# A nanobody against a Bacillota sterol-binding domain

The target is a sterol-binding domain protein from Bacillota, possibly one domain of a longer chain.

Target sequence: MQFTEMLEKVRAGTESASVDGEPVFQFALSGDNGGDFYISVANGKGEVSEGQAEDADVTIEMSDENFNKLLHGKLNATTAFMVGKIKIKGDLSLAMKLQSLLG

Starting nanobody: QVQLVESGGGLVQAGGSLRLSCAASGFTGRIPKMAWYRQAPGKEREWVAAILIESGETRYADSVKGRFTISRDNAKNTVYLQMNSLKPEDTAVYYCNVNAPDSRGLLDEYWGQGTQVTVSA

Folding the sequences together gives this model.
């Protein structure tokens, strides 16, 4: 799945994100179809932007291949964290809301 | 000041066993997960095993399933890696890895300095 196709799926999933406040989630995807993007939550909606945010509250690092599996329900987030397929820095409570963020 | 101290590495013949320890100190909050990684010469660091500290749930890389066992002693903030039926391809520096909150409560990643395991044919 191409990076731009992944972002369109993320945009669709975050239209009704169940995340309070106005957190910013930074994603750093490695691999041939990887890239950086961030999701800014406002008014219960996620806005997806390419690149790096100035003030991310949590940073999620993973491969493009594993992110694609996550988007399609083929990767368990807890197991992925255990085995190091998802690296998290920053606010742990926000990291726990990753599934709610992506819809 | 978080510290991770690995011990228990050494030289062993194929088919032998070693037990690694990782003692964690200086944490002010709960540690969600501890893990072991290894890095052989000329190779990328690879994940080996992990344990969720509260539940005791474990996971293993396919290359070590059935031979390695991760366990914990929560009273000592220590995890162990029992390595049985060792093979020459297990030769590597083994690193302890922890994700835990810093002094501000924000999750960060910590690594030990590593312990050498050498398995002779």
């Amino acid at each position: 799945m191409q990076f731009t196709e992944m972002l369109e799926k993320v945009r669709a999933g975050t239209e009704s994100a169940s995340v309070d406040g106005e957190p910013v989630f930074q994603f750093a995807l490695s691999g041939d179809n990887g890239g950086d993007f961030y999701i800014s939550v406002a008014n219960g909606k996620g806005e997806v932007s390419e690149g790096q945010a100035e003030d991310a509250d949590v940073t999620i690092e993973m491969s493009d291949e594993n992110f694609n599996k996550l988007l399609h329900g083929k990767l368990n987030a807890t197991t992925a964290f255990m085995v190091g397929k998802i690296k998290i820095k920053g606010d742990l409570s926000l990291a726990m809301k990753l599934q709610s963020l992506l819809g | 000041q978080v510290q991770l101290v690995e011990s228990g590495g050494g030289l062993v013949q194929a088919g032998g066993s070693l037990r690694l320890s990782c003692a964690a100190s200086g944490f002010t909050g709960r540690i969600p997960k501890m893990a072991w990684y290894r890095q052989a010469p000329g190779k990328e660091r690879e994940w080996v095993a992990a344990i969720l500290i509260e539940s005791g749930e474990t996971r293993y890389a396919d290359s070590v399933k059935g031979r390695f066992t991760i366990s914990r002693d929560n009273a000592k903030n220590t995890v162990y890696l029992q390595m049985n039926s060792l093979k020459p391809e297990d030769t590597a520096v083994y690193y302890c890895n922890v994700n835990a909150p810093d002094s501000r409560g924000l999750l960060d990643e910590y690594w030990g300095q590593g312990t050498q395991v050498t398995v002779s044919a």

The site comprises target residues F81, M82, V83 and L92 in helices, K87, I88 and K89 in strands, and G84, G90 and D91 in loops. Numbering runs sequentially along each chain, without an antibody scheme. Every structure and binding effect here is a computed estimate, plausible but never measured.

All mutations are in the nanobody. Each variant is made from, and compared with, the parent sequence, meaning the best design so far.

## CDR3 along the target's strand

Binder D108 only grazes target K89. What does the longer acid of D108E do?

Prediction: Predicted affinity is essentially unchanged, and the parent sequence stays. E108 also just brushes K89, so the extra reach yields no firm charge pair.

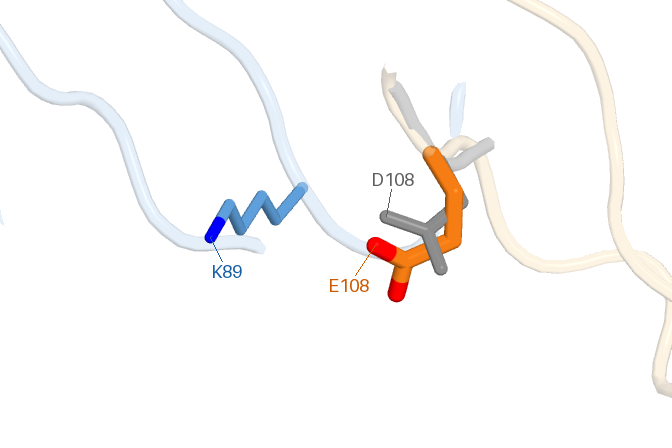
D108E beside target K89, with the old side chain gray, the new one orange and target residues blue. Dashes in these pictures mark polar contacts in a single prediction; the text follows the consensus of the predictions, so the two can differ.

Binder L107 packs against target I88 and L92, and its backbone hydrogen-bonds to that of G90. How does L107W fare?

Prediction: The mutation is predicted to impair binding and is dropped. The variant has no reliable bound pose. Tryptophan may be too bulky to fit where the two backbones meet.

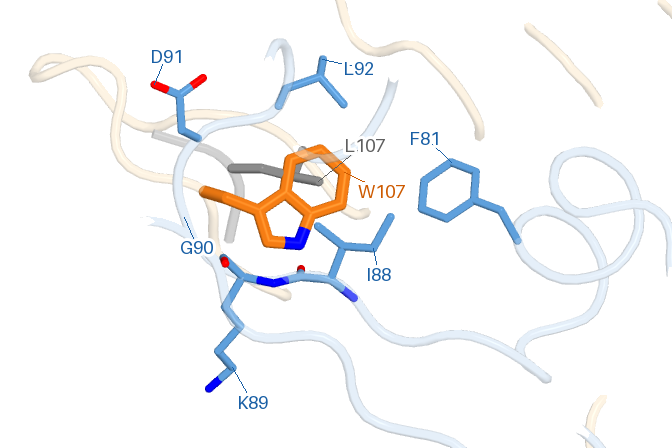
L107W overlaid on the parent's pose, with target F81, I88, K89, G90, D91 and L92.

## Around target F81 and M82

In CDR2, binder L52 rests on target M82. What follows from L52R?

Prediction: Predicted affinity falls, so leucine stays. The complex can no longer be placed with confidence. A long, charged arginine is probably a poor substitute for leucine against methionine's nonpolar side chain.

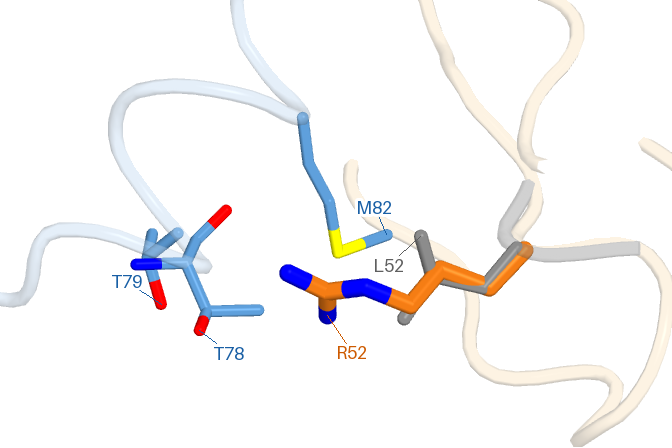
L52R overlaid on the parent's pose, with target T78, T79 and M82.

Binder A50, also in CDR2, touches target M82 with its methyl group. What happens with the aromatic ring of A50F?

Prediction: Predicted affinity decreases sharply, and alanine is retained. No dependable pose emerges. Although phenylalanine often pairs well with methionine, there seems to be too little room here.

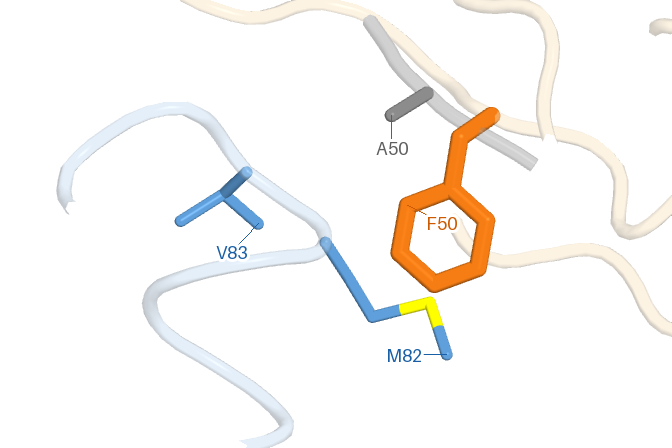
A50F with target M82 and V83.

In CDR3, binder N99 lies against target F81. What is the effect of removing its side chain with N99G?

Prediction: The predicted effect is strongly negative, and the variant is discarded. Its binding position is uncertain. Glycine leaves no side chain to meet F81 and may also loosen the base of the loop.

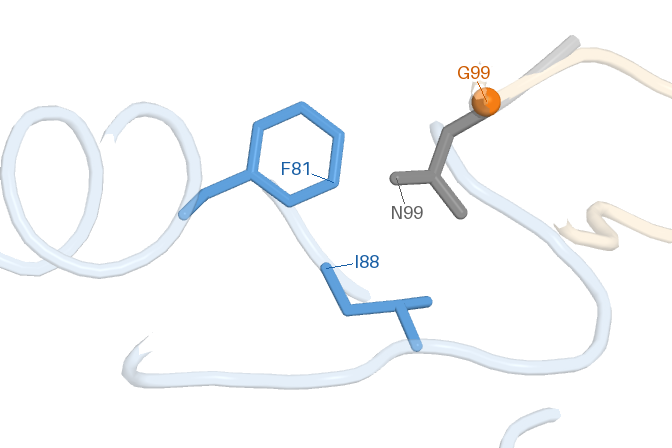
N99G with target F81 and I88.

How does A50L, which puts a flexible aliphatic side chain where alanine meets target M82, compare with the parent sequence?

Prediction: Predicted affinity falls steeply, and A50 remains. Again there is no trustworthy pose. That leucine and phenylalanine behave alike suggests a limit on size, whether or not the side chain is aromatic.

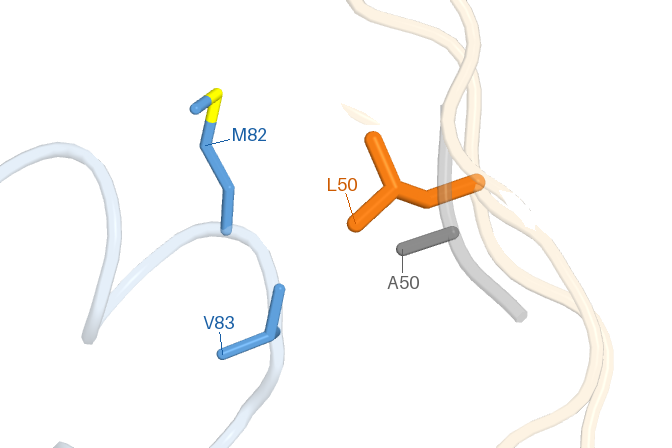
A50L with target M82 and V83.

Binder E57 in CDR2 also packs against target M82. What comes of exchanging its charge for a hydrophobic group in E57I?

Prediction: Predicted affinity holds about level, and the mutation is not adopted. I57 touches M82 as glutamate does. This contact is probably peripheral enough to accept either chemistry.

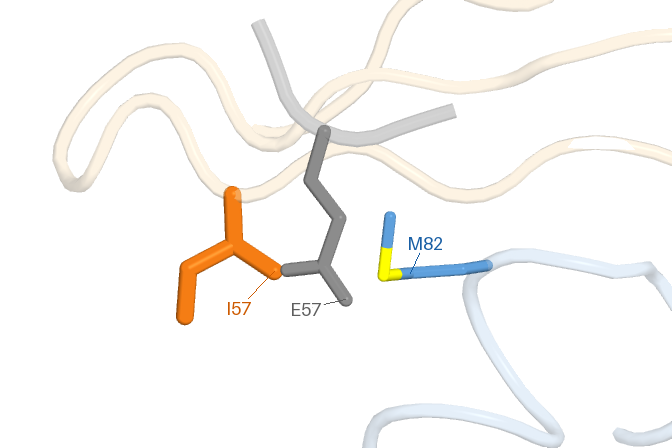
E57I with target M82.

In CDR1, binder K33 lies against target F81 and M82 and hydrogen-bonds to the backbone of F81. What does reversing its charge with K33D do?

Prediction: The mutation is predicted to impair binding severely, so lysine is kept. No convincing pose is found. Aspartate cannot donate a hydrogen bond to a backbone carbonyl, and it lacks lysine's long hydrocarbon stem, so both roles are likely lost.

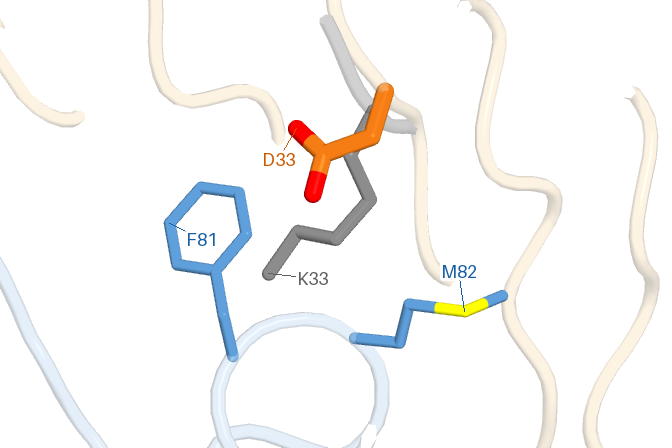
K33D overlaid on the parent's pose, with target F81 and M82.

Binder N99 contacts target F81 through a small, neutral side chain. How does N99D, similar in shape but acidic, perform?

Prediction: Predicted affinity increases, and N99D joins the parent sequence. D99 still packs on F81, and binder L107 now reaches that ring too. The acid may help organize the binder's own surface, perhaps by attracting K33, though the contacts do not establish this.

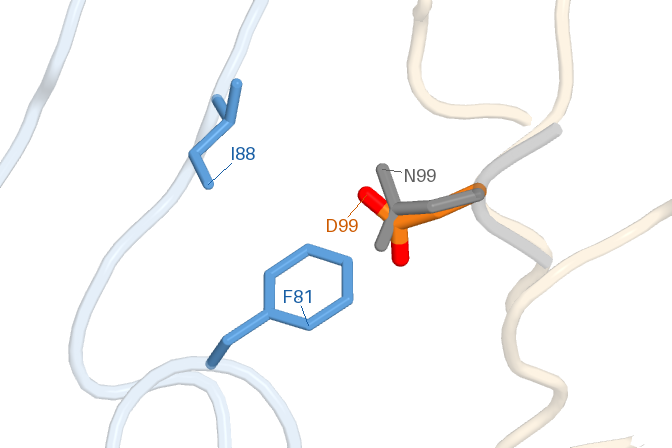
N99D with target F81 and I88.

## CDR3 across the site

Binder P101 makes no consistent contact with the target. What does P101F change?

Prediction: Predicted affinity rises substantially, and P101F is carried forward. F101 packs against target L92. The ring probably shields this hydrophobic side chain from water, and removing proline's backbone restraint may also contribute.

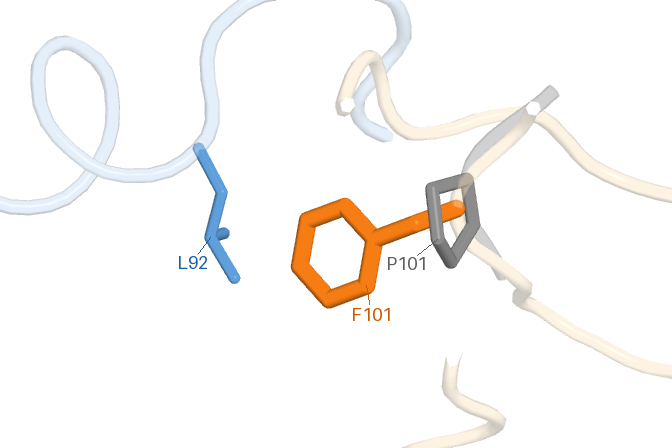
P101F with target L92.

Binder E109 packs against target K87 and forms a salt bridge with it. What happens when E109A trims it to a methyl group?

Prediction: The predicted effect is negative, and glutamate stays. A109 has no lasting target contact, and the hydrogen bond that framework Y37 makes to K87 in the parent disappears too. Binder D108 now packs on target K89, apparently without compensating. E109 may hold K87 in position for Y37.

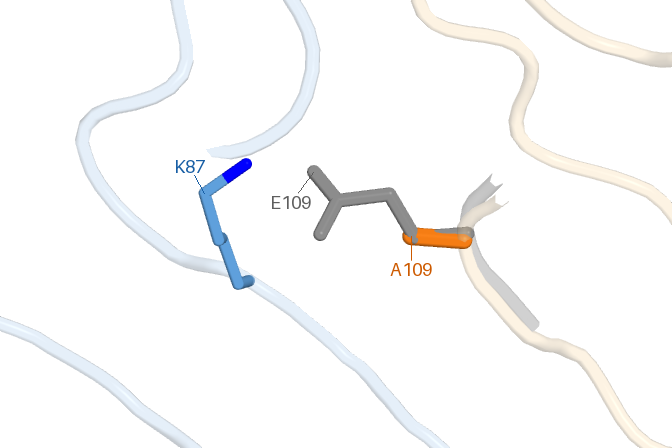
E109A with target K87.

Binder D99 sits against target F81. How does the imidazole ring of D99H fare there?

Prediction: Predicted affinity decreases greatly, so D99 is retained. H99 still packs on F81, and the contacts alone do not explain the loss. Taken with glycine and asparagine, the result suggests that this position prefers a compact polar side chain, ideally an acid.

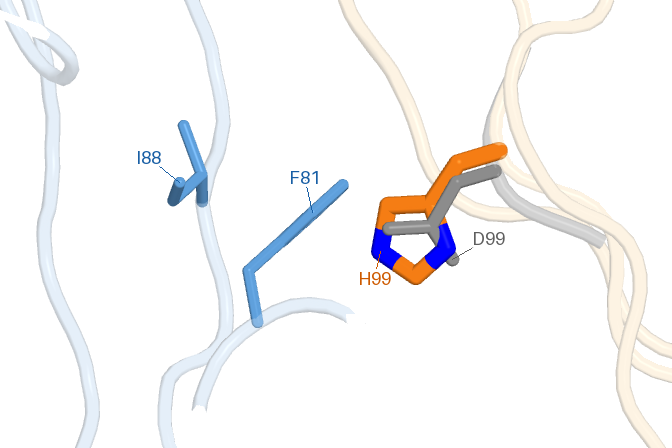
D99H with target F81 and I88.

## The CDR loops around the hydrophobic patch

Binder P32 in CDR1 touches target L92 in the starting design but has no persistent contact in the current parent sequence. What does P32L do?

Prediction: This mutation is predicted to improve binding and enters the parent sequence. L32 packs against target F81, while binder E57 loses touch with M82. Covering more of the aromatic ring with leucine plausibly outweighs that loss.

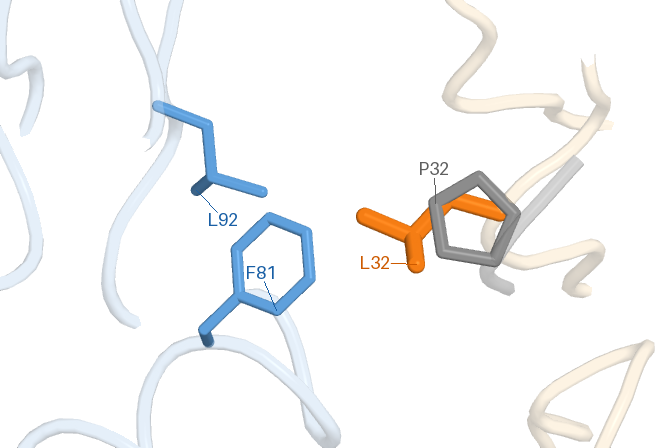
P32L with target F81 and L92.

Binder K33 still combines packing on target F81 and M82 with its hydrogen bond to the F81 backbone. What is the result of the nonpolar replacement K33L?

Prediction: Predicted affinity drops a long way, and the variant is set aside. It has no well-defined pose. Leucine suits hydrophobic neighbors in principle, but lacks the amino group that seems to anchor this position.

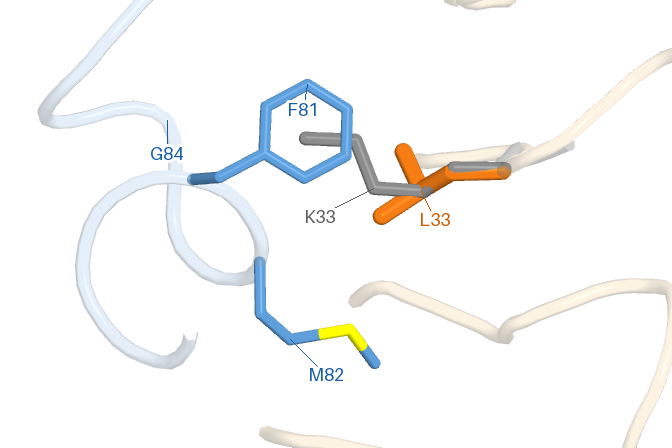
K33L overlaid on the parent's pose, with target F81, M82 and G84.

Binder L107 now packs against target F81 and I88, alongside its backbone hydrogen bond to G90. How does the shorter L107V compare?

Prediction: Predicted affinity decreases, and leucine remains. V107 keeps the backbone bond but touches target L92 in place of F81 and I88, while binder E57 regains M82. Valine appears too short and tryptophan too large for a space that leucine fits.

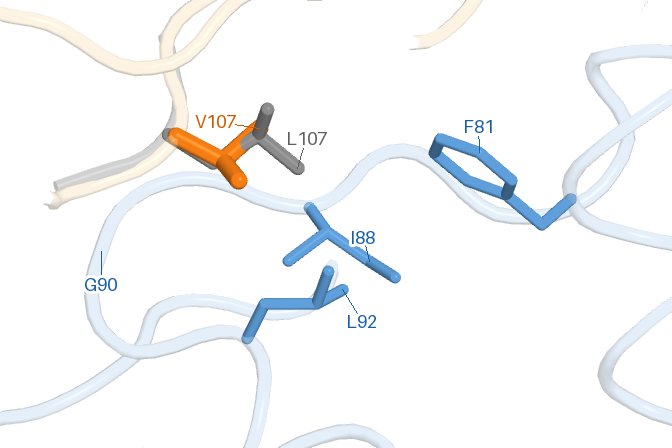
L107V with target F81, I88, G90 and L92.

Binder D108 still only skims target K89. What does D108E do with N99D, P101F and P32L present?

Prediction: The predicted effect is again neutral, leaving the parent sequence as it is. E108 has no stable target contact. In both backgrounds, the length of this acid seems to matter little.

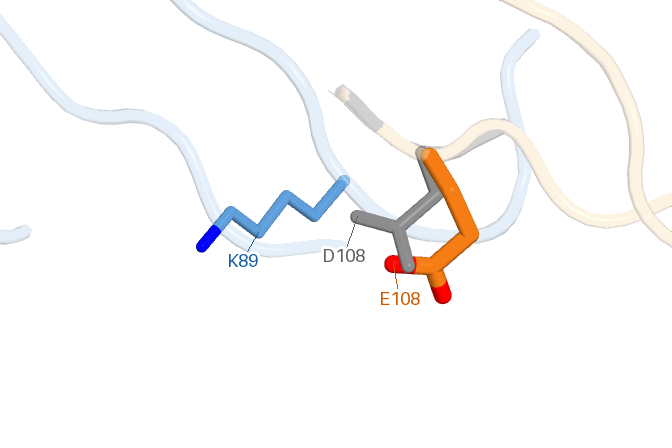
D108E with target K89.

What follows when K33I places a beta-branched side chain where lysine meets target F81 and M82 and bonds to the F81 backbone?

Prediction: The predicted effect is heavily negative, and K33 stays. The bound arrangement is again uncertain. Aspartate, leucine and isoleucine all lack lysine's reach and positive, hydrogen-bond-donating tip, which probably explains their shared outcome.

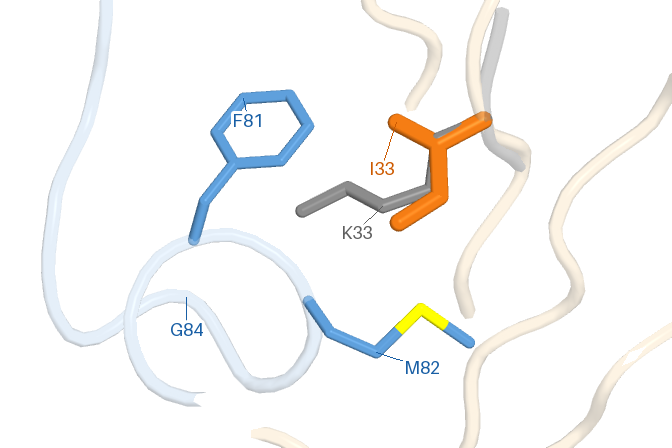
K33I overlaid on the parent's pose, with target F81, M82 and G84.

In the current parent sequence, binder A50 makes only slight contact with target M82. What does A50P do?

Prediction: Predicted affinity barely moves, so alanine is kept. P50 packs on M82, binder E57 returns to M82, and binder R59 hydrogen-bonds to target T79. Proline seems compact enough to fit where leucine and phenylalanine do not, but the added contacts bring no clear predicted gain.

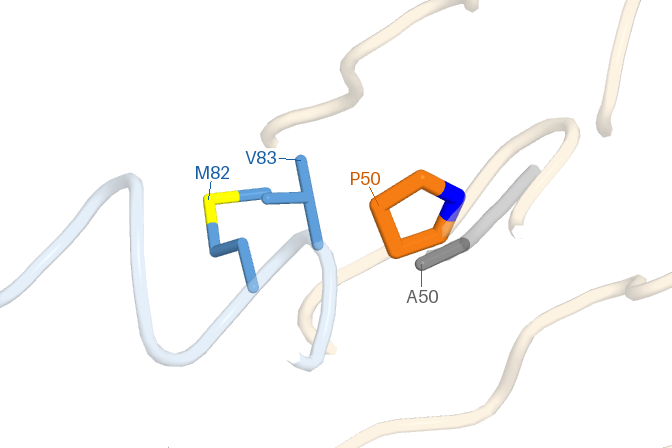
A50P with target M82 and V83.

## The resulting complex

The best design carries P32L, N99D and P101F. Its predicted affinity is far higher than that of the starting nanobody, and its interface is modelled with confidence.

Final sequence: QVQLVESGGGLVQAGGSLRLSCAASGFTGRILKMAWYRQAPGKEREWVAAILIESGETRYADSVKGRFTISRDNAKNTVYLQMNSLKPEDTAVYYCNVDAFDSRGLLDEYWGQGTQVTVSA

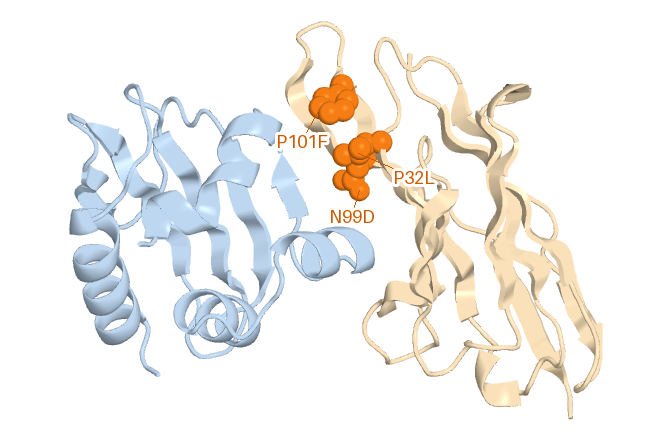
The whole final complex, with the target pale blue, the binder pale orange and side chains that differ from the start as orange spheres.

## What this target wants from a binder

The predictions favor close-fitting cover of the target's hydrophobic patch, held by well-placed polar bonds. Target F81 is central. It is met by leucines at binder positions 32 and 107, a compact acid at 99, and lysine at 33, which also bonds to its backbone. Target L92 is best served by phenylalanine at 101, the largest predicted gain.

Around target M82, the predictions favor leucine at 52 and a small residue at 50. Binder R59 packs on M82 and V83, framework W47 on V83, and L106 on G90, though no variant tests these three. Along the target's strand, L107 covers I88 and bonds to the G90 backbone, while glutamate at 109 pairs with K87, supported by Y37.

The predictions argue against replacing K33 with an acid or an aliphatic residue, bulk at 50, arginine at 52, glycine or histidine at 99, a larger or smaller side chain at 107, and removing the acid at 109. The changes tried at 57 and 108 make little predicted difference.